# Fitting a helical minibinder to segregation and condensation protein B

This site on segregation and condensation protein B from Eubacteriales mixes two kinds of chemistry. Aromatic and aliphatic side chains offer surface to bury, while amides, charged groups and exposed backbone need hydrogen-bond partners if water is displaced. A binder has to accommodate both. All structures and binding effects described here are computed, and none has been measured.

Target sequence: MLDQKTIEGIIEAMLFVHGDPLPLSKICEAIGMDESSVYAILESMMKKYSASDRGIQLRKIKDSYQFCTKQEYASYVSKIYVKHISQTLSNAAFETLAIIAYNEPVTKATIEQIRGVSSDSSVTKLLERNLIREAGKLDAPGRPVLYETTEEFLRCFGLSSLDELPPVDTLLNADKK

Starting binder, 63 residues: MTPEEFYAEYLRRRYDAAERRVEELAARLRDGPSPETLRELGIALKELRARREAYRLDEFARR

Predicted complex (target, then binder):
Amino acid sequence: MLDQKTIEGIIEAMLFVHGDPLPLSKICEAIGMDESSVYAILESMMKKYSASDRGIQLRKIKDSYQFCTKQEYASYVSKIYVKHISQTLSNAAFETLAIIAYNEPVTKATIEQIRGVSSDSSVTKLLERNLIREAGKLDAPGRPVLYETTEEFLRCFGLSSLDELPPVDTLLNADKK
Amino acid sequence: MTPEEFYAEYLRRRYDAAERRVEELAARLRDGPSPETLRELGIALKELRARREAYRLDEFARR
Repeated sequence: MLDQKTIEGIIEAMLFVHGDPLPLSKICEAIGMDESSVYAILESMMKKYSASDRGIQLRKIKDSYQFCTKQEYASYVSKIYVKHISQTLSNAAFETLAIIAYNEPVTKATIEQIRGVSSDSSVTKLLERNLIREAGKLDAPGRPVLYETTEEFLRCFGLSSLDELPPVDTLLNADKK
Repeated sequence: MTPEEFYAEYLRRRYDAAERRVEELAARLRDGPSPETLRELGIALKELRARREAYRLDEFARR
């Protein structure tokens, strides 16, 4: 029979390695414990990390759990990602990334329609850098691949979710009085 | 130069300016990714698409 400190260590290791939100049901299956028991341990862990002077926290997203950095340190964390990304991506790659972020999920054909030029190399580079990923196939002739941004993109821009992107605002163009 | 040629040059200049704006914003992102600069780039890409379309429509109409 495992004690609570050992179970917490197992959960911590799984969340650290997984990176993405991990469903409660998957944690329960891996440990061999019931959901109410694991839920109570996770809630206890959330309180411990929330009160900690550490740079990470445990957050709940619907029925899943994830380690993330505390929002108060986002500007410092993004400096590491900004420096690495800005030194390796071309202007074309940033154009493509902006299109995907504001139109996801989106096909390469649509990206090219907006850009007016081929985007094969830009899409390939963004995939290699894990800033975008395949989000399935469009239900249309040829079944073209759909693309979306990733958690790495969010970390690079210091965002917790895509909803934090400033909305595309046309007031600057409409404010003529 | 004809009036049609002056208008075509006007549209080309606007198209070129939109391209330069996109290049400037992409370069700004390379210097420092930010959500606000990403938004400005999204807007600039919409404008570039509109200016490209206007230029291309005029070009075809003159043939």

The binder has two helices joined by a loop. Its Leu29, Pro33 and Leu38 cover a hydrophobic patch that includes the target's Phe94, Phe153 and Phe157, while its Arg30 and Arg52 form hydrogen bonds to the target's backbone. Each design is made from the best design so far and compared with it.

## Gly32Ala + Glu36Ala + Arg52Tyr

With Gly32Ala + Glu36Ala + Arg52Tyr, predicted affinity is much lower, and the binder cannot be placed reliably. Beforehand, loop residue Gly32 grazes target Val82, and Glu36 in the second helix has no steady partner. Farther along that helix, Arg52 hydrogen-bonds to the backbone of target Ile114. Losing this donor is a plausible cause, although the edits are not separated.

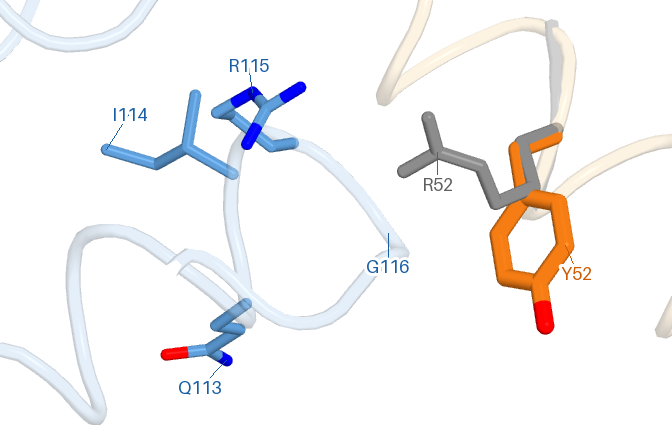
Arg52Tyr, overlaid on the earlier pose near target Gln113, Ile114, Arg115 and Gly116, with the old side chain gray, the new one orange and target residues blue. Here and below, any dashes link polar atoms that lie close in one sampled model; the text follows the consensus of the predictions, so the two can differ.

## Tyr15Trp + Gly32Arg + Arg56Glu

Tyr15Trp + Gly32Arg + Arg56Glu leaves predicted affinity about the same and is not kept. Binder positions 15 and 56, one on each helix, make no lasting target contact before or after. Arg32 gives up only glycine's faint touch on target Val82. These positions seem peripheral enough to tolerate changes in size or charge.

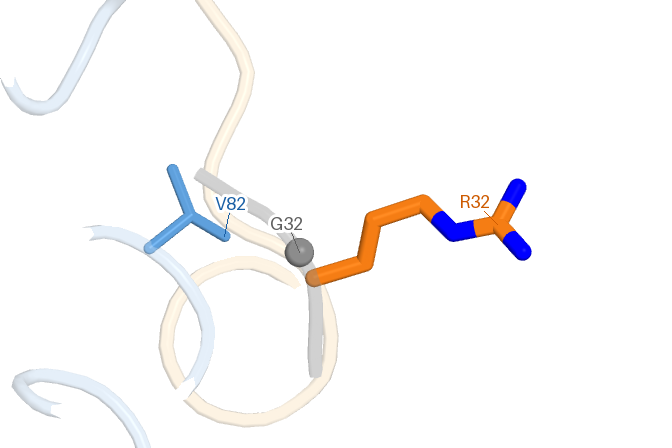
Gly32Arg beside target Val82.

## Glu36Met + Arg39Asp

The design with Glu36Met + Arg39Asp comes out far behind in the prediction, with no dependable bound arrangement. Both edits lie in the second helix, where Arg39 originally rests against target Pro166. Aspartate is shorter and oppositely charged, so it may forfeit that packing, but a cost from methionine cannot be excluded.

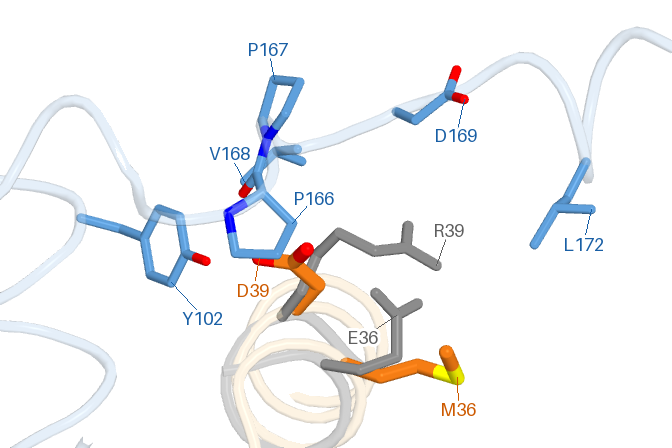
Arg39Asp and Glu36Met, overlaid on the earlier pose near target Tyr102, Pro166, Val168 and Asp169.

## Glu23Leu + Ala27Lys + Arg56Lys

Glu23Leu + Ala27Lys + Arg56Lys is computed to be strongly unfavorable. Glu23 and Ala27, a turn apart on the binder's first helix, each brush target Asn91, while Arg56 has no steady partner. Leucine and lysine may make poor neighbors for that small amide, but the new complex is too uncertain to show which edit matters.

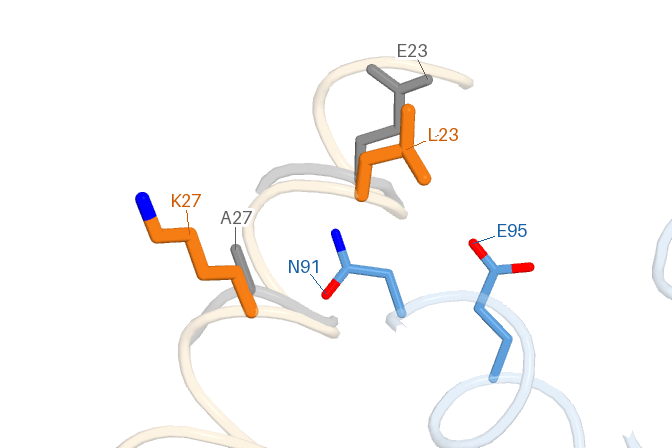
Glu23Leu and Ala27Lys with target Asn91 and Glu95.

## Ala27Ser

Ala27Ser comes out about level in the prediction and is set aside. The serine hydroxyl turns a marginal contact with target Asn91 into a hydrogen bond, and binder Arg49 exchanges target Ile114 for Leu172. A new hydrogen bond need not bring a net gain, since both partners give up bonds to water.

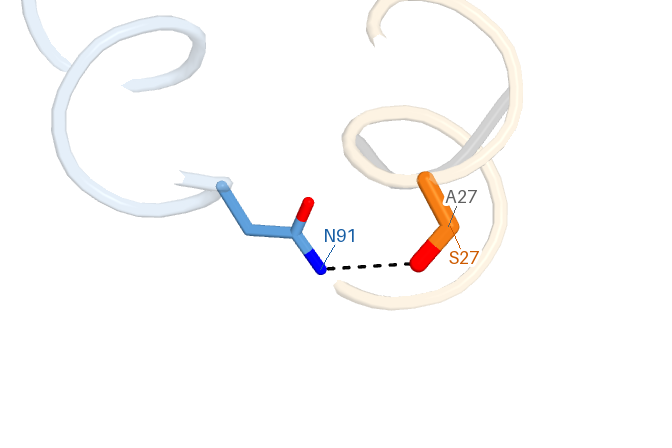
Ala27Ser next to target Asn91.

## Ala27His + Arg30Tyr

Ala27His + Arg30Tyr is expected to hurt greatly, and it leaves the binder's placement uncertain. At the end of the first helix, Arg30 normally bonds through its backbone to target Ser86, donates a hydrogen bond to the backbone of target Leu89, and lies against target Asn91 and Phe94. A rigid tyrosine probably cannot reproduce this arrangement, and histidine may add crowding nearby.

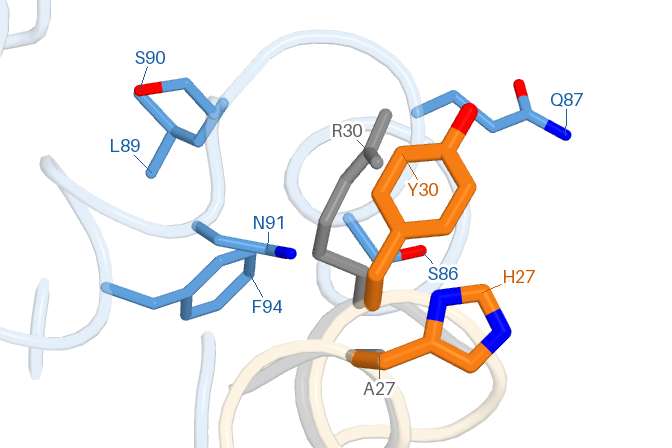
Arg30Tyr and Ala27His with target Ser86, Leu89, Asn91 and Phe94.

## Phe6Arg

Predicted affinity is essentially unchanged by Phe6Arg, which is not carried forward. This position lies early in the binder's first helix, and neither side chain engages the target steadily. That likely explains why trading an aromatic ring for a charge matters so little.

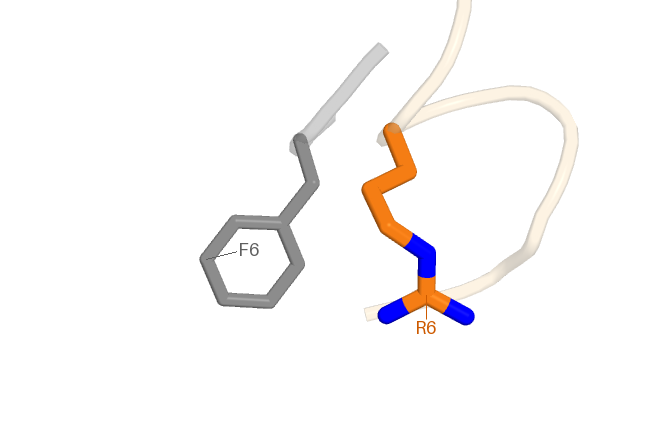
Phe6Arg, with no target residue close enough to be drawn.

## Arg39Thr + Leu41Val

Arg39Thr + Leu41Val falls far behind in the prediction and yields no trustworthy complex. The original second-helix residues touch target Pro166 and Ala98, respectively. Both replacements are shorter and branch at the beta carbon, a shape that helices tend to disfavor. Lost reach or a less stable helix could be responsible.

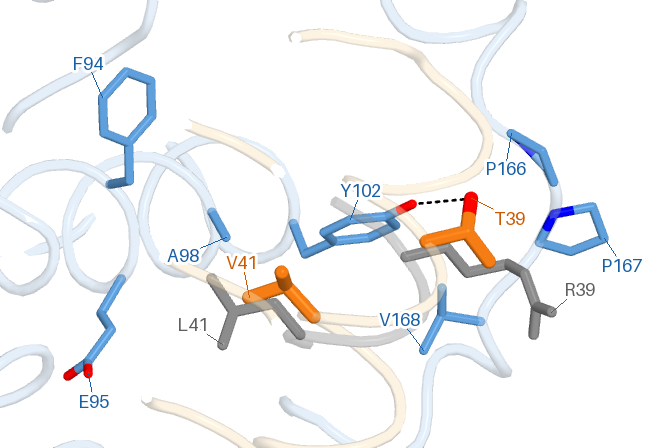
Arg39Thr and Leu41Val with target Phe94, Ala98, Tyr102 and Pro166.

## Arg30Pro

With Arg30Pro alone, predicted affinity is much lower, and no clear binding mode emerges. Proline lacks the guanidinium group with which arginine can bond to the backbone of target Leu89. It also has no amide hydrogen and may distort the helical turn that meets target Ser86. The starting binder remains the best design so far.

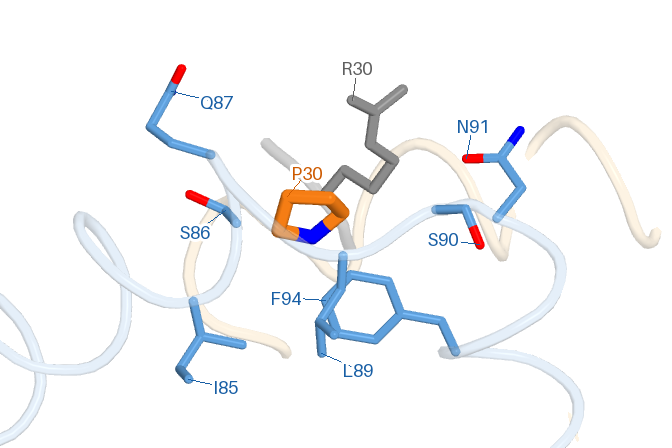
Arg30Pro, overlaid on the earlier pose near target Ser86, Leu89, Asn91 and Phe94.

## Glu23His + Glu36Tyr

With Glu23His + Glu36Tyr, predicted affinity is higher, making this the best design so far. Binder His23 forms a hydrogen bond to target Asn91, which glutamate only skims, and binder Leu41 gains contact with target Phe94. An imidazole suits an amide because it can donate or accept a hydrogen bond. Tyr36, like Glu36, has no steady partner, and this design alone cannot divide the credit.

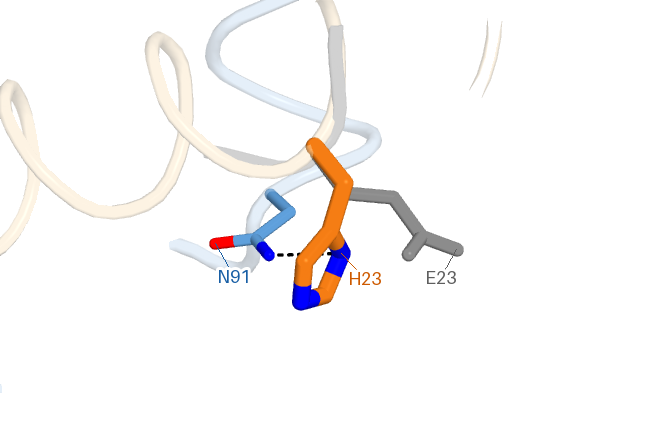
Glu23His beside target Asn91.

## Tyr36Glu

The reversion Tyr36Glu is computed to be unfavorable, so tyrosine stays. Neither residue holds a target contact, yet binder His23 loses its bond to target Asn91 and binder Leu41 parts from target Phe94. Tyrosine therefore contributes in this background, perhaps indirectly, although its own contacts do not explain how.

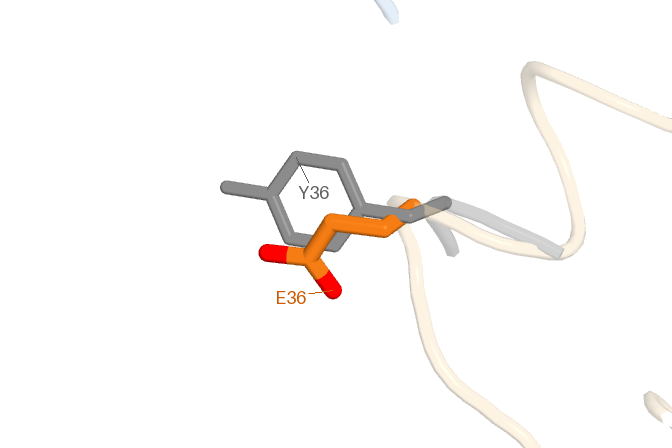
Tyr36Glu, with no target residue near enough to appear.

## Arg30Lys + Leu45Tyr

Arg30Lys + Leu45Tyr comes out behind in the prediction. Lys30 keeps contacts with target Ser86, Leu89 and Phe94 and adds a bond to the Ser86 backbone. In the second helix, Leu45 lies against target Glu95 and Ile99; tyrosine bonds to the former, retains the latter and reaches target Ile114.

Meanwhile, binder His23 switches from target Asn91 to Glu95, and binder Leu41 loses target Phe94. The added bonds may come at the price of a poorer overall fit, and neither edit is kept.

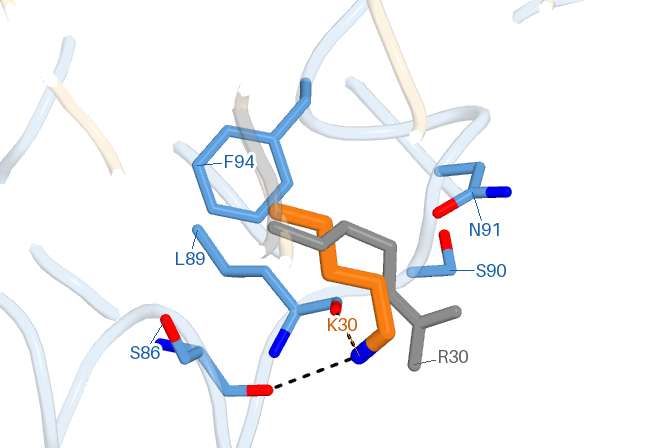
Arg30Lys with target Ser86, Leu89, Ser90, Asn91 and Phe94.

## Ser34Tyr + Arg39Val

Ser34Tyr + Arg39Val is expected to hurt severely, and the bound geometry is unresolved. Loop residue Ser34 only just reaches target Phe157, and a bulky ring may not fit there. Valine removes the long side chain that meets target Pro166. Aspartate, threonine and valine at binder position 39 all accompany large losses, though always alongside another edit.

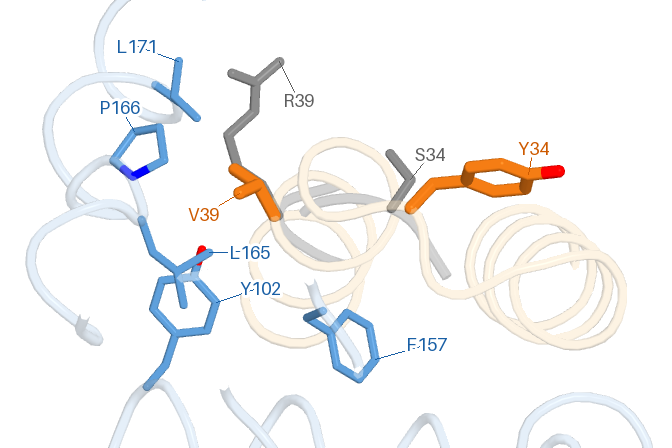
Arg39Val and Ser34Tyr with target Tyr102, Phe157, Leu165 and Pro166.

## His23Glu + Ala27Ser + Arg49Glu

His23Glu + Ala27Ser + Arg49Glu comes out far ahead in the prediction and becomes the best design so far. The hydrogen bond to target Asn91 passes from binder position 23 to Ser27. In the second helix, Arg49 merely rests against target Gln113 and Ile114, whereas Glu49 hydrogen-bonds to Gln113 and still touches Ile114.

A carboxylate is a good acceptor for an amide, and its charge may suit the neighborhood of target Arg115. Ala27Ser alone is neutral in the starting binder, which hints at a role for Glu49, but the background differs and no edit can take sole credit.

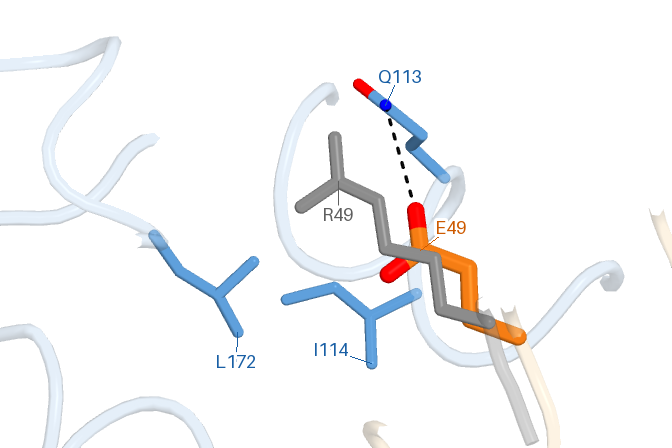
Arg49Glu with target Gln113, Ile114 and Leu172.

## Leu29Trp + Pro33Val

Predicted affinity is far lower with Leu29Trp + Pro33Val, and the binder finds no convincing position. Leu29 in the first helix fits against target Phe94 and Phe157, while Pro33 in the loop meets target Val82 and Phe157. Tryptophan may overfill this space, and valine removes a ring that probably helps shape the turn.

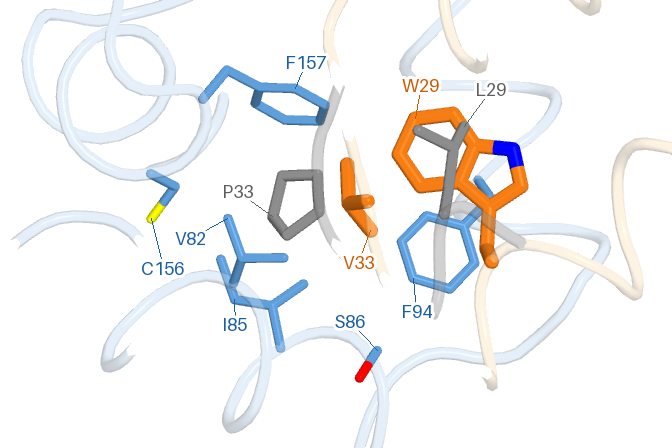
Leu29Trp and Pro33Val with target Val82, Phe94, Cys156 and Phe157.

## Leu29Gly

Leu29Gly is computed to be highly unfavorable. Glycine loses target Phe157 and keeps only a trace of contact with target Phe94. Farther away, binder Leu38 loses target Tyr102, and binder Arg52 loses a bond to the backbone of target Arg115. New contacts from the binder's Arg30 and Pro33 do not compensate. Leucine appears to fill a hydrophobic space that glycine leaves empty, and glycine may also loosen the helix.

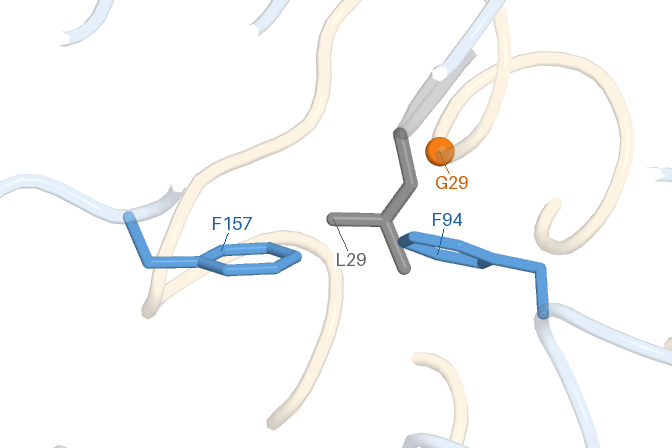
Leu29Gly beside target Phe94 and Phe157.

## Gly42Ala

Gly42Ala is expected to help and is kept. In the second helix, Gly42 scarcely reaches target Ala98, whereas alanine sets its methyl group against target Tyr102. Binder Arg39 also gains contacts with target Tyr102 and Val168. The methyl probably fills a small gap, and alanine's preference for helices may contribute.

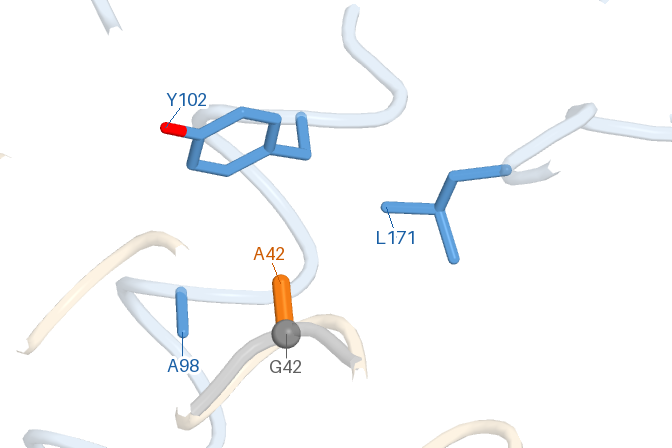
Gly42Ala with target Ala98, Tyr102 and Leu171.

## Ala27Ser + Glu36Tyr + Gly42Ala + Arg49Glu

The best design overall carries these four edits. Its predicted affinity is much higher than that of the starting binder, and its interface is modelled with confidence. In this complex, binder Tyr36 reaches target Pro166, and binder Glu49 touches target Ile114 without retaining the bond to Gln113.

Final binder: MTPEEFYAEYLRRRYDAAERRVEELASRLRDGPSPYTLRELAIALKELEARREAYRLDEFARR

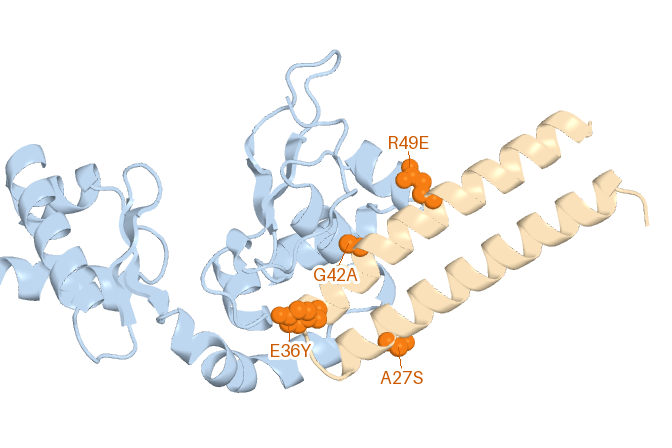
The whole final complex, with the target pale blue, the binder pale orange and side chains that differ from the start as orange spheres.

## What this target wants from a binder

The predictions favor an aliphatic core against the target's aromatic patch. Binder Leu29, facing target Phe94 and Phe157, has the most direct support. The binder's Pro33, Leu38, Leu41 and Leu45 extend this surface, and alanine is preferred to glycine at position 42, opposite target Tyr102.

Around the core, the favored designs keep arginines at binder positions 30, 39 and 52, all of which hydrogen-bond to the target's backbone in the final model. Serine at 27, facing target Asn91, and glutamate at 49, beside target Ile114, are favored as part of a combination. Tyrosine is preferred to glutamate at 36.

The predictions argue against glycine at binder position 29 and proline at 30. With less certainty, because other edits accompany them, they also disfavor short or beta-branched residues at 39 and aromatic replacements at 29, 30, 45 and 52. Extra hydrogen bonds alone do not ensure higher predicted affinity, so each is best judged together with the packing around it.